The binder covers a mixed surface on a JAB domain-containing protein from Solimonas: one face of a helix, the exposed edge of a β-sheet with the loop leading into it, and a stretch near the C-terminus.

Target sequence: MVTETALILPRRLALRILAAAQNAAPGRTAGVVGSDSDGPVAFMQLRNGAQQTETQLVHSSGDIQAARFALDGRGLGLWAYVVSHPAGPAEPKAEDFRLSPYPDAVHLVISLSTKGVLEMRAWQRIGAEPRERVLKIRD

Starting binder: MDKNKEEIIEVLRELGIDPGEVKFPEEIDENSIRIIIFLPKKPKRLSDEDKEKLQKKAIEIGKRNPGKEVSILIVYSDDQ

At the outset, the binder's second strand pairs with the sheet edge, through backbone hydrogen bonds from its Ile72 and Ile74 to the target's Gly116, Leu118 and Met120. All structures and binding effects here are computed, with no experimental measurement behind them. Each candidate alters the incumbent, the best binder so far, and is compared with it.

## Positions 51 and 73

What follows from changing lysine 51 to aspartate and leucine 73 to asparagine? Predicted affinity falls sharply, and the candidate cannot be placed reliably on the target. The binder's Lys51, in its second helix, formed a salt bridge with the target's Glu119, while Leu73, on the pairing strand, touched the target's Leu18. Charge reversal and the loss of a nonpolar contact could each be responsible.

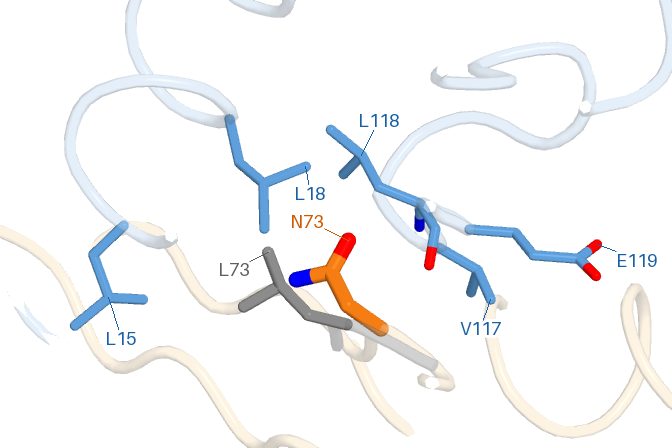
Leucine 73 to asparagine, overlaid on the earlier pose near the target's Leu15, Leu18 and Leu118, with the old side chain gray, the new one orange and target residues blue. In every panel, a dashed line is a polar contact in that particular model; the text follows the consensus of the predictions, so the two can differ.

## Positions 41 and 77

How about lysine 41 to proline with serine 77 to glycine? Predicted affinity hardly moves, so the incumbent stays. In a binder loop, Lys41 only grazed the target's Glu132 and Val134, and proline makes no lasting contact. Gly77, like the serine, just brushes the target's Leu135 and Lys136. Apparently there was little to lose.

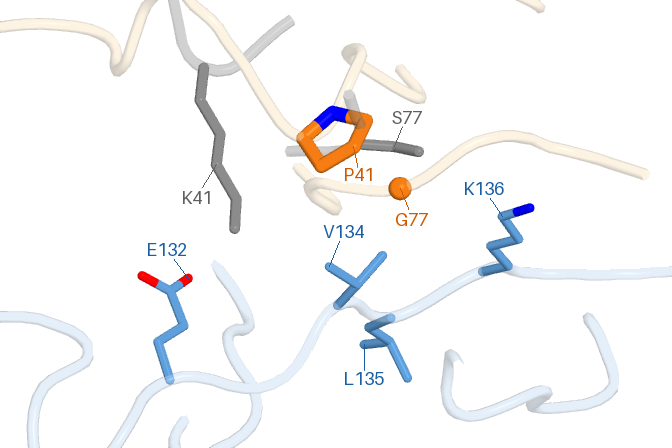
Lysine 41 to proline and serine 77 to glycine, with the target's Glu132, Val134, Leu135 and Lys136.

## Position 23

What does lysine 23 to histidine do? The modelled interaction is about as strong as before, and the change is not kept. This loop lysine bridged to the target's Asp139 but also sat near its positive Arg11. Histidine holds on to neither, so an attraction and a repulsion may have vanished together.

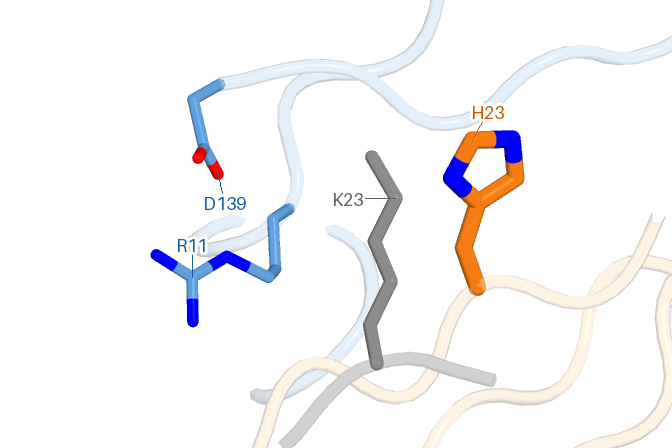
Lysine 23 to histidine, with the target's Arg11 and Asp139.

## Positions 26 and 73

And glutamate 26 to asparagine with leucine 73 to lysine? The predicted loss is large, with no dependable bound arrangement. The binder's loop residue Glu26 lay against the target's Arg11, and Leu73 against its Leu18. A charge probably suits that leucine surface poorly, though neither change is tested alone.

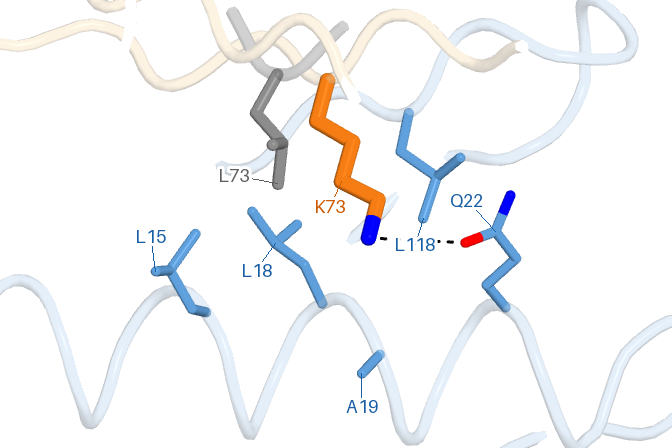
Leucine 73 to lysine, with the target's Leu15, Leu18, Gln22 and Leu118.

## Position 41

Where does lysine 41 to phenylalanine lead? Predicted affinity rises sharply, and this becomes the incumbent. Where lysine only skimmed the target, the ring rests against Glu132, Arg133 and Val134, plausibly burying the valine and the nonpolar parts of its charged neighbours. The binder's Tyr76 also gains a hydrogen bond to the target's Glu119.

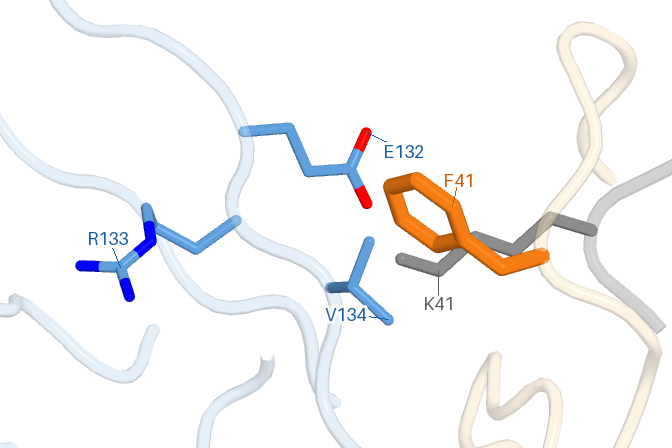
Lysine 41 to phenylalanine, with the old binder overlaid on the new pose beside the target's Glu132, Arg133 and Val134.

## Positions 51 and 80

What comes of lysine 51 to isoleucine and glutamine 80 to arginine? The candidate is predicted to bind far worse, and its placement is uncertain. The binder's terminal Gln80 had no lasting contact, whereas Lys51 lay against the target's Thr114 and Val117 and paired with Glu119. Isoleucine cannot make that salt bridge, which makes it the likelier cause.

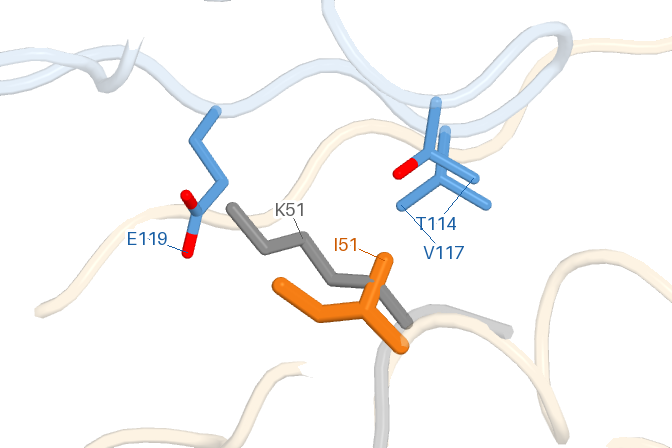
Lysine 51 to isoleucine, with the target's Thr114, Val117 and Glu119.

## Position 74

How does isoleucine 74 to methionine fare? Predicted affinity decreases. Methionine keeps the backbone bonds to the target's Leu118 and Met120, still touches Glu119 and adds Val117, so the contacts do not explain the result. Perhaps β-branched isoleucine holds the pairing strand in shape better.

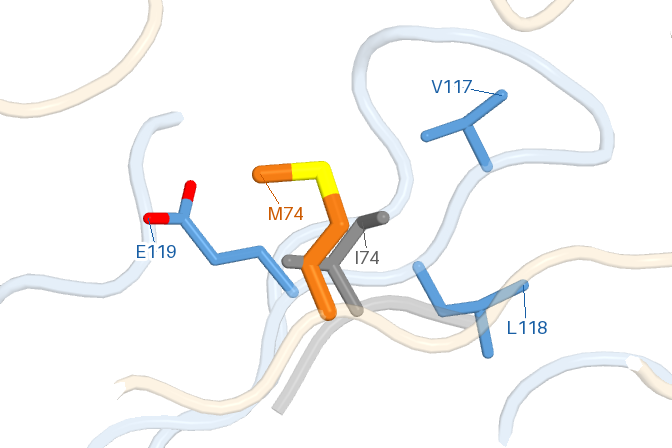
Isoleucine 74 to methionine, with the target's Val117, Leu118 and Glu119.

## Positions 34 and 45

What about arginine 34 to methionine with arginine 45 to leucine? The modelled interaction gets much weaker. On the binder's first strand, Met34 trades a faint contact with the target's Gln22 for one with Leu15. In the loop, Leu45 still touches the target's Arg121 and removes a like-charge pairing, but forfeits the salt bridge to Glu132. That bridge may be worth more than the repulsion costs.

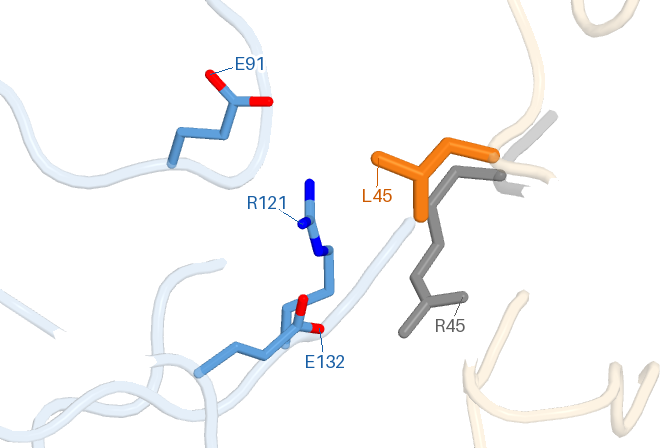
Arginine 45 to leucine, with the target's Glu91, Arg121 and Glu132.

## Position 36

What happens with isoleucine 36 to asparagine? The result is a predicted loss. In the incumbent, this first-strand isoleucine has no persistent target contact, while asparagine reaches the target's Leu15. An added contact need not help: an amide is a poor partner for leucine and may also support the strand less well.

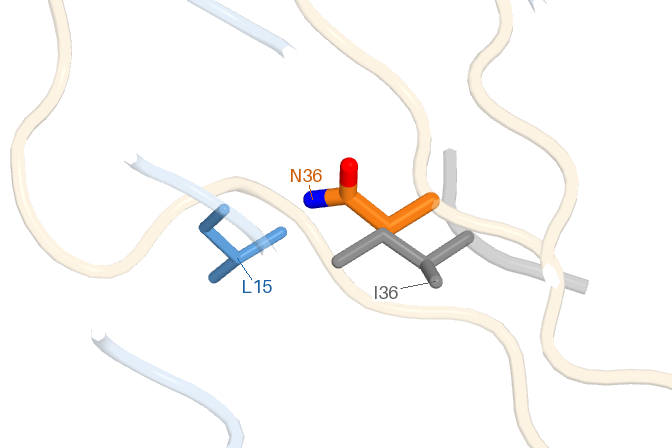
Isoleucine 36 to asparagine, with the target's Leu15.

## Positions 41 and 45

What is the effect of phenylalanine 41 to glutamate with arginine 45 to lysine? Predicted affinity falls steeply. The binder's Lys45 preserves the arginine's contacts, including the salt bridge to the target's Glu132. Glu41, however, gives up the ring's packing and puts a negative charge beside that same glutamate, so suspicion falls mainly on it.

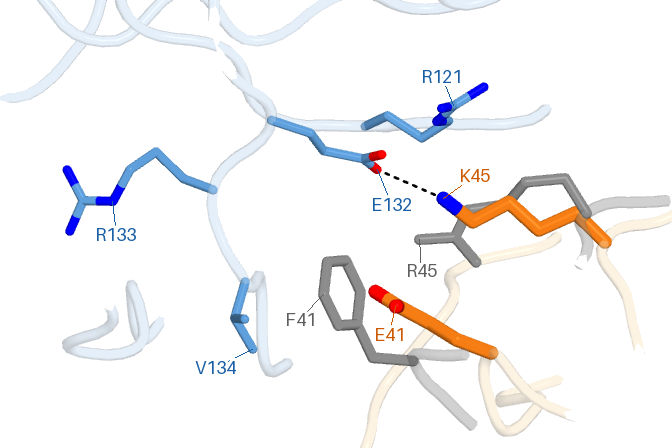
Phenylalanine 41 to glutamate and arginine 45 to lysine, with the target's Arg121, Glu132, Arg133 and Val134.

## Positions 73 and 79

How do leucine 73 to tyrosine and aspartate 79 to asparagine turn out? The modelled interaction gets stronger, and both are carried forward. Tyr73 retains the leucine's contacts with the target's Leu18 and Leu118, and also reaches and hydrogen-bonds to Gln22. In the binder's tail, Asn79 gives up a salt bridge to the target's Arg138, while neighbouring Asp78 gains a backbone bond to the target's Leu135. Tyrosine is an appealing explanation, but the pair shares the credit.

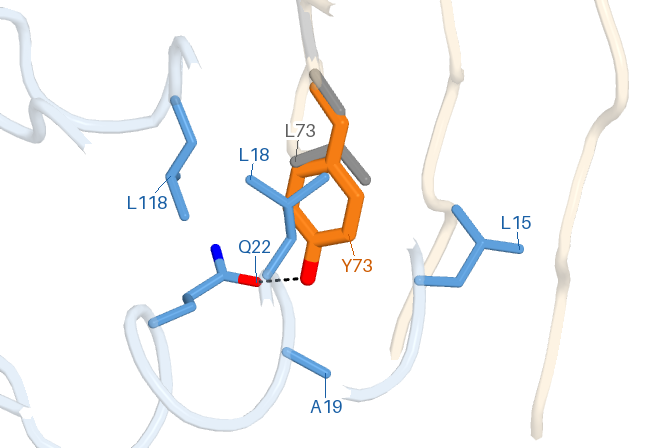
Leucine 73 to tyrosine, with the target's Leu18, Gln22 and Leu118.

## Position 28

What does isoleucine 28 to leucine bring? The candidate is predicted to bind worse. Neither loop side chain stays in touch with the target, so no direct contact explains this. The binder's nearby Pro25 shifts from the target's Arg11 to Leu15, which may reflect a reshaped loop.

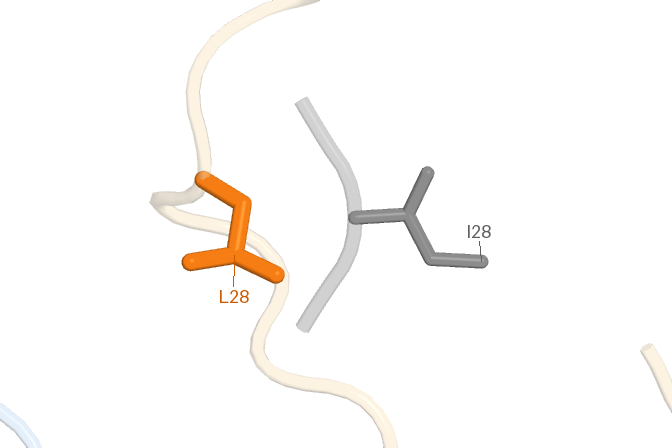
Isoleucine 28 to leucine, with the old binder overlaid on the new pose and no target residue near enough to draw.

## Positions 41 and 73

And phenylalanine 41 to arginine with tyrosine 73 to leucine? Predicted affinity decreases greatly. Arg41 only brushes the target's Glu132, despite their opposite charges, and leaves Arg133 and Val134. Leu73 keeps the target's Leu18 and Leu118 but loses Gln22. Both sites give up contact, and their shares cannot be separated.

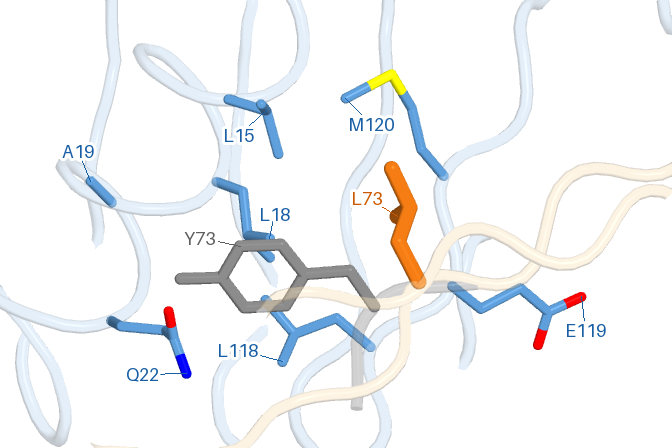
Tyrosine 73 to leucine, with the target's Leu18, Gln22 and Leu118.

## Position 41

Where does phenylalanine 41 to valine leave the binder? The modelled interaction gets weaker. The ring covered the target's Glu132, Arg133 and Val134, and valine holds none of them. Being nonpolar seems insufficient here without the length to reach.

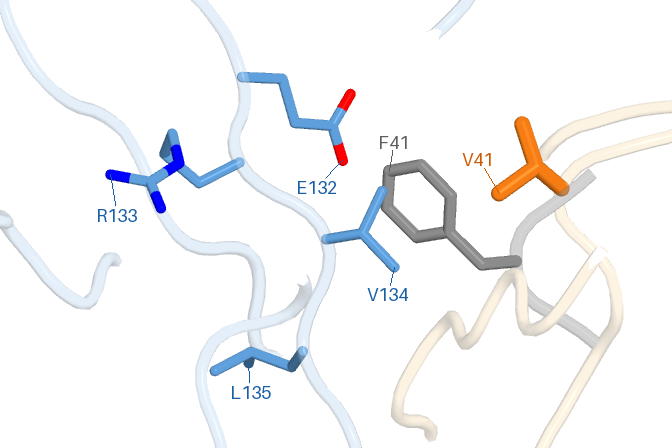
Phenylalanine 41 to valine, with the target's Glu132, Arg133 and Val134.

## Positions 41 and 71

What of phenylalanine 41 to leucine with serine 71 to threonine? There is a predicted gain, and this candidate takes over as incumbent. Leu41 covers less than the ring but, unlike valine, reaches the target's Val134. On the pairing strand, Thr71 keeps serine's hydrogen bond to the target's Gln22 and nestles against both Gln22 and Gly116, plausibly through its extra methyl group. Either change could carry the gain.

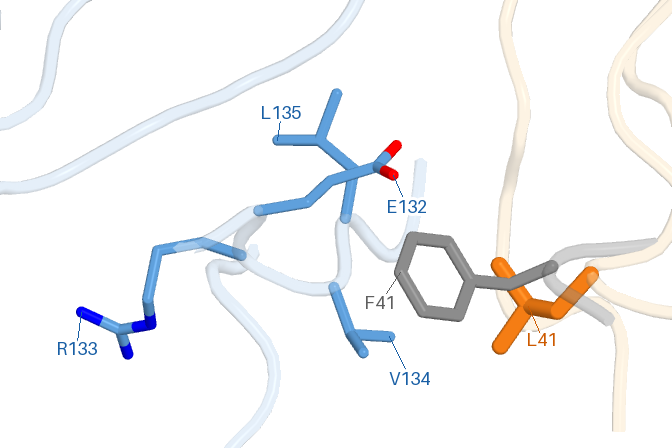
Phenylalanine 41 to leucine, with the target's Glu132, Arg133 and Val134.

## Positions 57 and 71

How does the binder respond to lysine 57 to arginine and threonine 71 to phenylalanine? Predicted affinity falls a long way. Position 57, in the second helix, makes no lasting target contact either way. Phe71 still touches the target's Gln22 and Gly116 but cannot make the hydroxyl's hydrogen bond, and its bulk may disturb the fit. Farther along, the binder's Ser77 loses its hold on the target's Ile137.

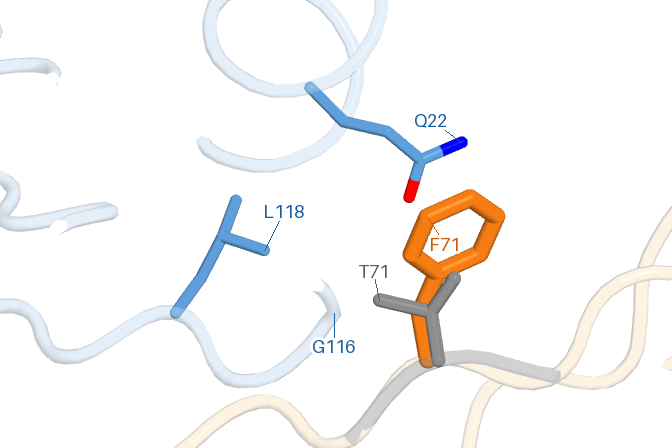
Threonine 71 to phenylalanine, with the target's Gln22, Gly116 and Leu118.

## Positions 69 and 77

What results from glutamate 69 to isoleucine and serine 77 to proline? A large predicted loss follows. Both lie on the pairing strand. Glu69 only skimmed the target's Gln22, and isoleucine loses even that. In this incumbent, Ser77 touches the target's Ile137 and hydrogen-bonds to its backbone, whereas proline merely grazes Leu135 and Lys136. Glycine was tolerated earlier, before that bond existed, and proline may also distort the strand.

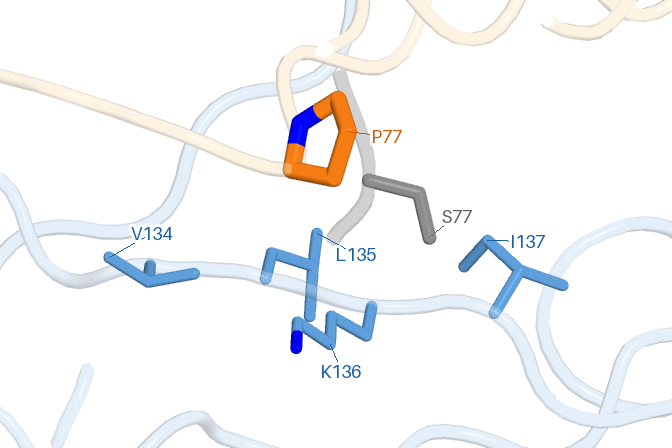
Serine 77 to proline, with the target's Leu135, Lys136 and Ile137.

## The resulting design

The best design carries Leu41, Thr71, Tyr73 and Asn79. It is predicted to bind far better than the starting binder, with a confidently modelled interface.

Final binder: MDKNKEEIIEVLRELGIDPGEVKFPEEIDENSIRIIIFLPLKPKRLSDEDKEKLQKKAIEIGKRNPGKEVTIYIVYSDNQ

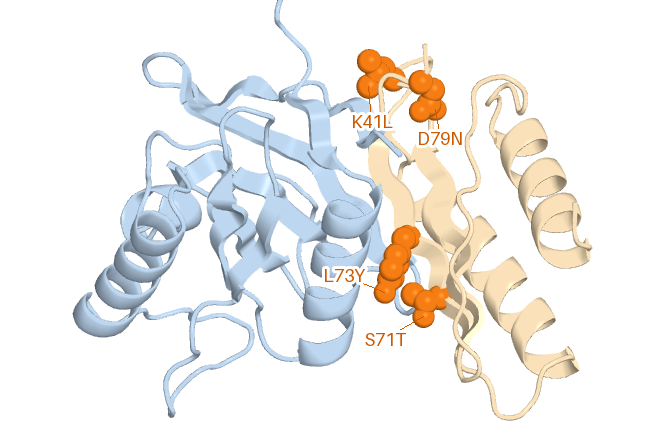
The whole final complex, with the target pale blue, the binder pale orange and the side chains that differ from the start as orange spheres.

## What this target wants

The predictions favor a binder strand paired with the target's Gly116, Leu118 and Met120 through positions 72 and 74, with isoleucine preferred to methionine at 74. Toward the target's helix, they favor a small hydroxyl-bearing residue at 71 and tyrosine at 73, which covers Leu18 and Leu118 while both bond to Gln22. Binder position 41 does best with a nonpolar side chain long enough to reach the target's Val134, such as leucine or phenylalanine.

They also favor keeping positive charges at binder positions 51 and 45, opposite the target's Glu119 and Glu132, along with Ser77 beside the target's Ile137 and the binder's isoleucines at 28 and 36. Choices to avoid are valine or a charge at 41, a bulky ring at 71, asparagine or lysine at 73, and proline at 77, though many of these, like the charges at 45 and 51, are judged only from paired changes.